# Side-chain swaps in a minibinder against translationally-controlled tumor protein

The target was translationally-controlled tumor protein, with this sequence: MIIYRDLISHDEMFSDIYKIREIAGGLCLEVEGKMVSRTEGNIDDSLIGGNASAEGPEGEGTESTVITGVDIVMNHHLQETSFTKEAYKKYIKDYMKSIKGKLEEQRPERVKPFMTGAAEQIKHILANFKNYQFYIGENMNPDGMVALLDYREDGVTPFMIFFKDGLEMEKC

The starting minibinder, of 63 residues, was: NFEREIMKILIEILEALAEKYKGDEEAMLALFYVYARLKKAARQMDDDEALERLAEIKKRYFN

Co-folded model of the target and the binder:
């Protein structure tokens, strides 16, 4: 299993259990999800053994909660955030500088393709800005990657877009 | 206008149903599908009031 982590925050963003494809000439990964609903009440697996969860923490009063949303967001505890177009422009300039710095140290041959491709991708993002919802990693690091959520033409199949050069892969 | 009034009514129905059926997996999944379709329609209409209301509903009832 491969975990994709934010290169800056190290937050887990997604894994290889989803349908992943490269887009924008390899600059981005598009990760297809699905809408899910599930019940979470006794989420501590160490308490599950025979009748451990029969009455909840001390017996009665255990409440279960139905969690509904996009599987990628729920599985990796991604946090929704919001941007004005101007706030996103400011954020993305700083983000590009941060990734450029990382690439200069670790993969200098990627610097020019990343900077050229990112400029074009950002134009596309700004042209379609109202279509996106924005997500960050679980720990809400403001310097980390902002992933985009959009829906297929059917209106109900979600997908998320990540900058490939802003991810590090961890084999588990 | 008429289309924005219909959108407002549909959003009110979505909110009422989400409140009534919270805790029901199948109902909440169906309502999330409705949320996504209303959001798409509101964006196509440039209905900023509807988008704000839908964002509040998403924050309250969905992940």
């Amino acid at each position: 299993m491969i975990i994709y982590r934010d290169l800056i925050s190290h937050d887990e963003m997604f894994s290889d259990i989803y349908k992943i494809r490269e887009i924008a000439g390899g600059l981005c990964l598009e990760v297809e999800g699905k809408m899910v609903s599930r019940t979470e009440g006794n989420i501590d697996d160490s308490l599950i053994g025979g009748n451990a969860s029969a009455e909840g923490p001390e017996g009665e009063g255990t409440e279960s909660t139905v969690i509904t949303g996009v599987d990628i967001v729920m599985n990796h505890h991604l946090q929704e955030t919001s941007f004005t177009k101007e706030a996103y422009k400011k954020y993305i300039k700083d983000y590009m500088k941060s990734i450029k710095g990382k690439l200069e140290e670790q993969r200098p041959e990627r610097v020019k393709p990343f900077m050229t491709g990112a400029a074009e991708q950002i134009k596309h993002i700004l042209a379609n800005f109202k279509n996106y919802q924005f997500y960050i990693g679980e720990n809400m690091n403001p310097d980390g990657m902002v992933a985009l959520l959009d829906y297929r033409e059917d209106g109900v199949t979600p997908f998320m877009i990540f900058f490939k050069d802003g991810l590090e892969m961890e084999k588990c | 206008n008429f289309e924005r009034e219909i959108m407002k009514i549909l959003i009110e129905i979505l909110e009422a149903l989400a409140e009534k059926y919270k805790g029901d997996e199948e109902a909440m999944l169906a309502l999330f599908y409705v949320y996504a379709r209303l959001k798409k329609a509101a964006r196509q209409m440039d209905d900023d009031e509807a988008l704000e209301r839908l964002a509040e509903i998403k924050k309250r009832y969905f992940n």

All structures and binding effects described here were predicted by computer, and none was measured.

## L29M

Were the binder to take on L29M, the predicted result would be a large loss of binding. L29, on the binder's second helix, had rested against the target's strand residues M35, V36 and S37. With methionine there, the binder could not be placed reliably on the target. Methionine is also hydrophobic, but longer and more flexible, which suggested that shape mattered at this spot. The starting design remained the parent sequence, on which the next variant was built.

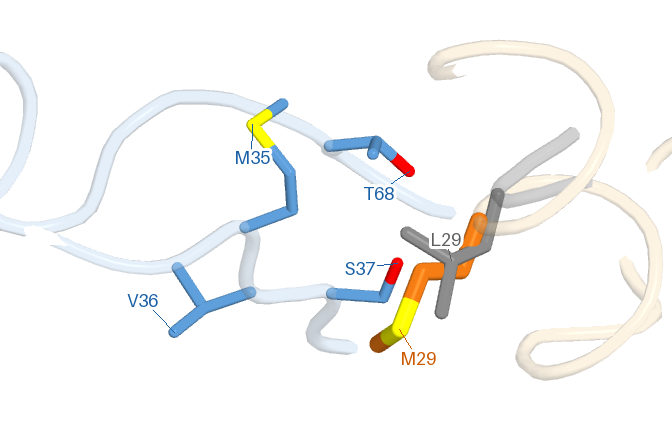
L29M beside target residues M35, V36, S37 and T68, with the old side chain in gray, the new one in orange and the target's residues in blue. Each close-up shows one of several predicted models, with close polar atoms joined by dashes; the text goes by what most predictions agree on, which may be fewer bonds.

## E25D

For E25D, the predicted outcome was a steep drop in affinity. E25, on the binder's helix 2, had made a backbone hydrogen bond to target S37, lain against R38 and V66, and hydrogen-bonded to both the backbone and side chain of T39. The variant had no dependable binding arrangement. Aspartate keeps the charge but is one carbon shorter, so it may have fallen short of T39. The swap was dropped.

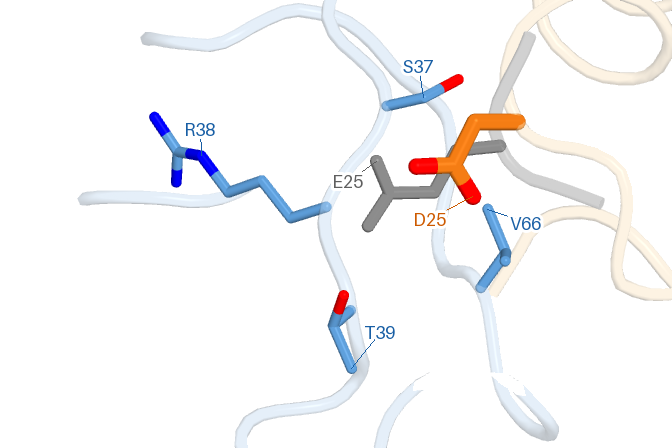
E25D with target residues S37, R38, T39 and V66.

## R37N

Introducing R37N gave looser predicted binding. The arginine, on helix 2, had leaned on the target's loop residue V156, whereas asparagine found no lasting partner. Binder F32 picked up V156 but lost target T68 and G69, and binder M28 also lost T68. The cost may therefore have come from poorer packing along that target strand. R37 stayed.

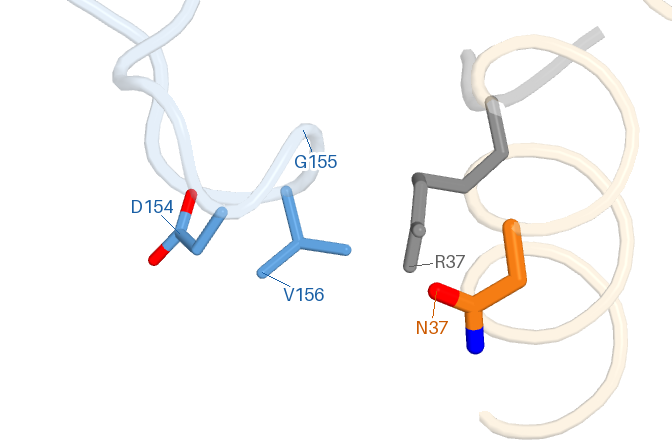
R37N near target residues D154, G155 and V156.

## G23R

With G23R, the variant ranked below the parent sequence in predicted binding. G23, in a binder loop, had only grazed target V66. Arginine reached target E63 and formed a salt bridge, and binder E25 added packing against T39. However, binder Y35 and K40 lost their hydrogen bonds to target Q133 and the E153 backbone, respectively, and binder R37 left V156. The new charge pair apparently did not repay these losses, and glycine was retained.

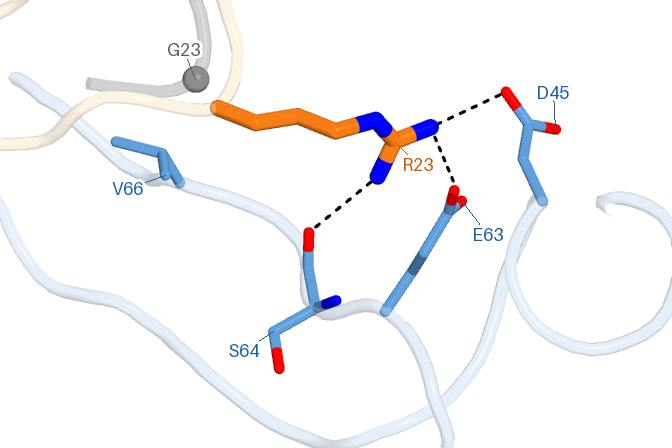
G23R with target residues D45, E63, S64 and V66.

## Y33L

The computed effect of Y33L was much weaker binding. The tyrosine on helix 2 had touched both M35, on a target strand, and V156, in a target loop. With leucine, no trustworthy model of the complex emerged. A smaller, branched side chain probably could not span that gap as the flat ring had, and Y33 was kept.

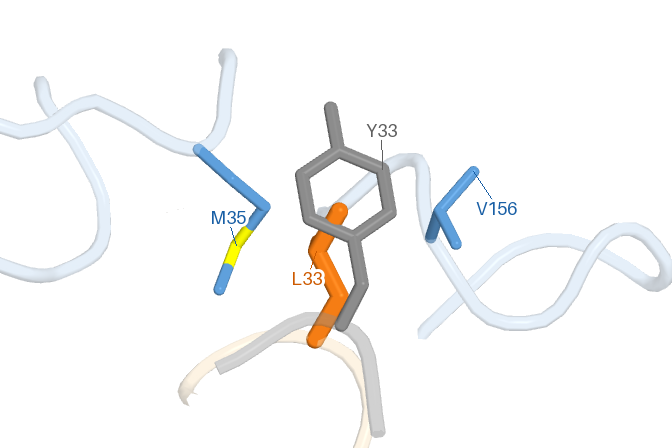
Y33L with target residues M35 and V156.

## L29I

Had the binder adopted L29I, the expected result would have been a severe loss of binding. Leucine's packing against target M35, V36 and S37 gave way to an uncertain placement of the whole binder. Isoleucine has the same size but branches closer to the backbone, which may have spoiled the fit or strained the helix. The parent sequence was unchanged.

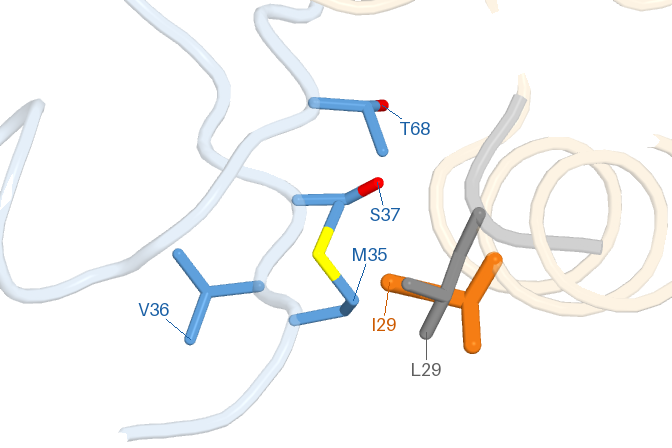
L29I beside target residues M35, V36, S37 and T68.

## R43T

For R43T, the prediction was a loss of affinity. R43, on helix 2, had lain against target N131 and hydrogen-bonded to its backbone. Threonine touched target K130 and N131 but made no such bond, presumably for lack of reach. Binder Y35 also lost its hydrogen bond to target Q133, while binder E25 gained packing on T39. Trading hydrogen bonds for packing seemed a poor exchange here, and arginine remained.

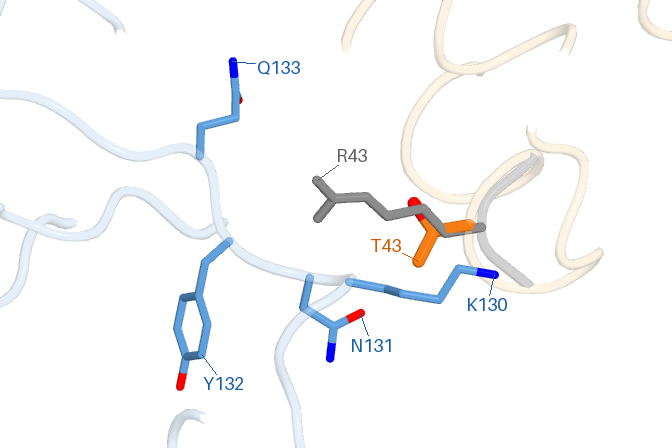
R43T with target residues K130, N131, Y132 and Q133.

## N63Y

Introducing N63Y gave tighter predicted binding. The binder's last residue had packed against target I67 and M74 and shared a backbone-to-backbone hydrogen bond with T68. Tyrosine preserved that bond, settled against V73 and M74 on a target helix, and added a hydrogen bond to target H77. A ring with a polar tip plausibly suited this hydrophobic patch bordered by a histidine. The variant became the parent sequence.

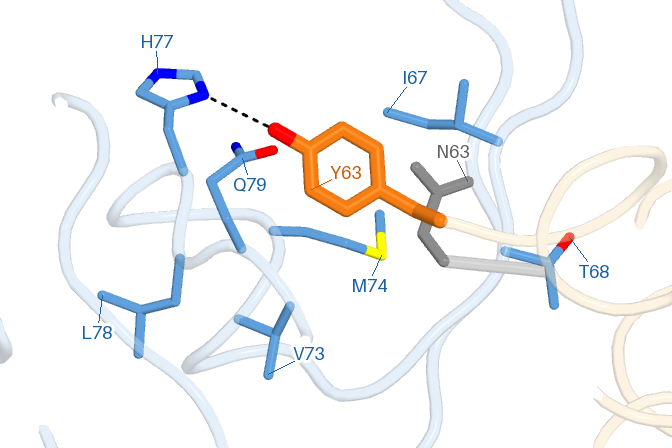
N63Y among target residues including I67, T68, V73, M74 and H77.

## K39S

With K39S, the variant ranked far above the parent sequence in predicted binding. The lysine on helix 2 had pressed against target Q133, which serine hardly reached. The new contacts appeared nearby: binder K40 packed against target N131 and formed a salt bridge with D150, and binder Q44 hydrogen-bonded to the backbone of target K130.

Removing a long, charged side chain may have let this part of the helix seat better, so that its neighbors could engage. K39S was carried forward with N63Y as the new parent sequence.

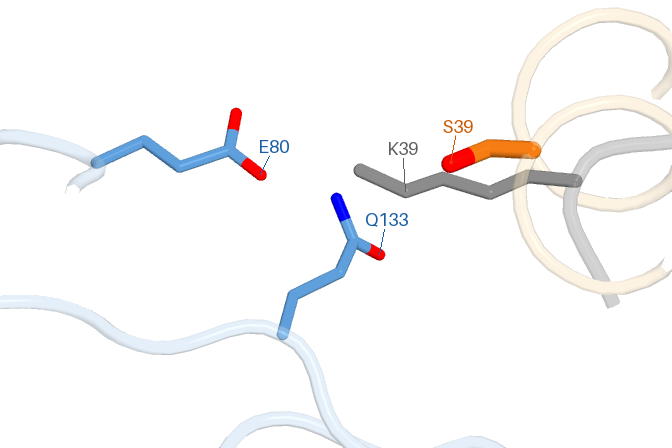
K39S with target residues E80 and Q133.

## L29A

The expected effect of L29A was far weaker binding. In the updated parent sequence, L29 still lay against target M35 and V36, but the alanine variant could not be positioned with confidence. A lone methyl group was probably too small to cover that surface, and the swap was discarded.

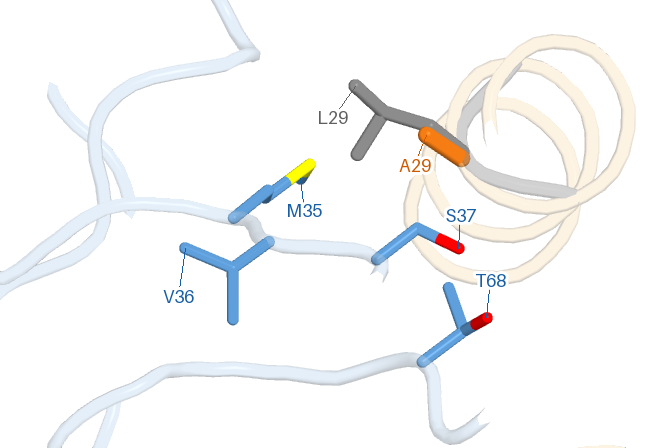
L29A, with the variant laid onto the earlier design's pose, beside target residues M35, V36, S37 and T68.

## L29H

Were the binder to carry L29H, the modelled result would be a large loss of binding. Like leucine, histidine touched target M35 and V36, and the position gained hydrogen bonds to the M35 backbone and to S37. Binder R37 also bonded to the backbone of target D154, but binder M28 and Y63 lost their packing on T68 and H77, respectively. Burying a polar ring of a different shape may have cost more than the new bonds returned. Leucine stayed.

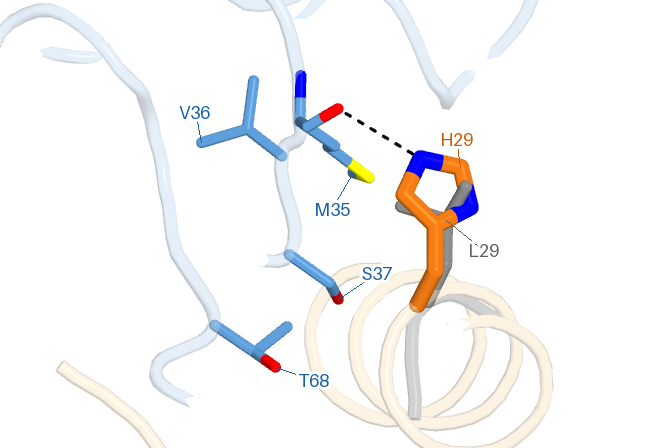
L29H beside target residues M35, V36, S37 and T68.

## K58H

For K58H, the predicted outcome was lower affinity. From the binder's helix 3, K58 had packed against target E80, formed a salt bridge with it and hydrogen-bonded to Y135. Histidine, shorter and mostly uncharged at neutral pH, only brushed E80. Binder L29 regained contact with target S37, but the missing polar interactions probably counted for more. Lysine was retained.

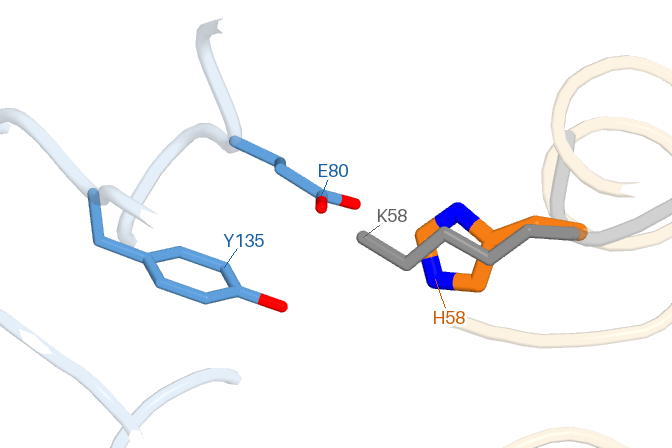
K58H with target residues E80 and Y135.

## F32Y

Introducing F32Y left predicted binding about steady. At this helix 2 position, both rings lay against target M35, T68, G69 and V70. The added hydroxyl found no hydrogen-bond partner on the target, suggesting that the ring did the work. The parent sequence kept phenylalanine.

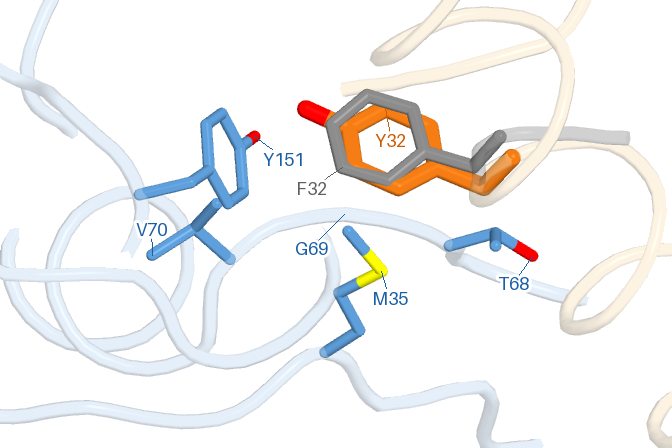
F32Y among target residues M35, T68, G69, V70 and Y151.

## F62S

With F62S, the variant fell far below the parent sequence in computed binding. F62, in the binder's terminal loop, had rested on target T68. Serine instead touched I67 and made a backbone-to-backbone hydrogen bond with T68, while binder Y63 gained packing on T68 and binder R37 bonded to the target's D154 backbone.

In exchange, binder M28 lost target T68, F32 lost target V70, and Q44 lost its bond to the target's K130 backbone. Removing the ring seemed to shift the interface well beyond the loop, and the swap was not kept.

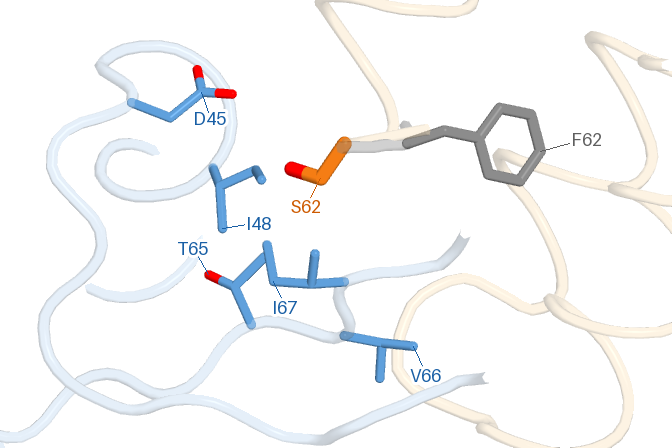
F62S, with the old binder laid onto the new pose, near target residues D45, I48, T65, V66 and I67.

## R37Y

The predicted effect of R37Y was binding that was neither clearly stronger nor weaker. By now, binder R37 rested on target G155, and tyrosine made no persistent contact. That direct contact thus looked dispensable. Asparagine had also lacked a partner yet fared worse, perhaps because it suits helices less well or because it was tried in a different parent sequence. The contacts did not settle this, and arginine stayed.

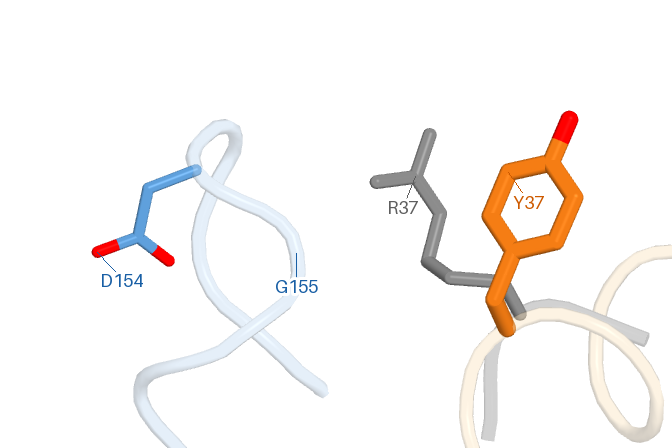
R37Y near target residues D154 and G155.

## F62T

Had the binder taken on F62T, the predicted result would have been a major loss of binding. Where phenylalanine had covered target T68, threonine only skimmed I67 and T68. Binder Y61 gained backbone hydrogen bonding to T68, but binder E25 lost its packing on target S37 and R38, and binder M28 again lost T68. As with serine, new backbone bonding apparently could not replace a large hydrophobic ring. The swap was dropped.

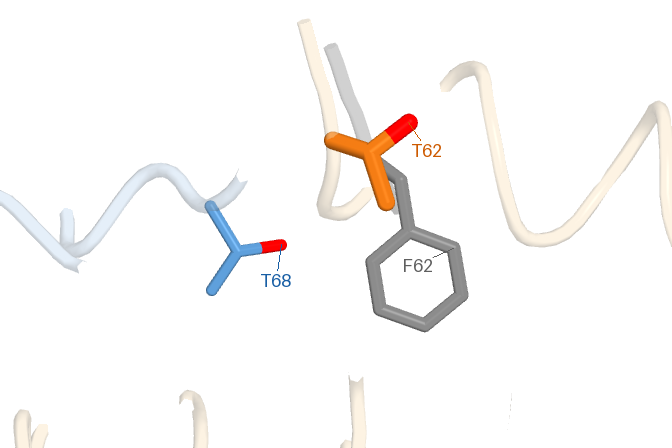
F62T with target residue T68.

## The final design and what the target wants

The best design carried N63Y and K39S, and its predicted binding was far better than that of the starting design.

Its sequence was: NFEREIMKILIEILEALAEKYKGDEEAMLALFYVYARLSKAARQMDDDEALERLAEIKKRYFY

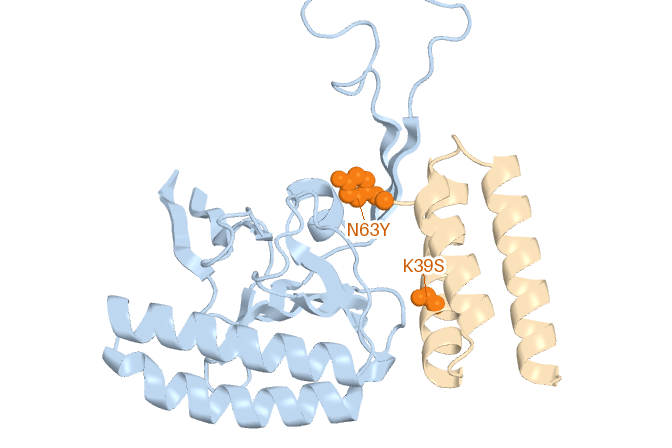
The whole final complex, with the target in pale blue, the binder in pale orange and the side chains changed by K39S and N63Y as orange spheres.

The predictions favored a hydrophobic face on helix 2 laid across the target's strands. Binder position 29 needed leucine against target M35 and V36, since longer, differently branched, smaller and polar replacements all fared far worse. Position 33 preferred tyrosine to leucine between target M35 and V156, while position 32 accepted either phenylalanine or tyrosine. At the binder's tail, the models favored phenylalanine at 62 on target T68 and tyrosine at 63 against target V73, M74 and H77.

Around this core, the predictions favored polar side chains with enough reach: glutamate at 25 for target T39, arginine at 43 for the target backbone around K130 and N131, and lysine at 58 for target E80 and Y135. Position 39 did better with a small serine, which came with new contacts from binder K40 and Q44, and position 37 tolerated tyrosine.

The changes to avoid, on these predictions, were reshaping the binder's L29, shortening its long polar anchors, removing the rings at 33 or 62, and placing asparagine at 37 or arginine at 23. A new hydrogen bond or salt bridge did not improve predicted binding when established contacts elsewhere were lost with it.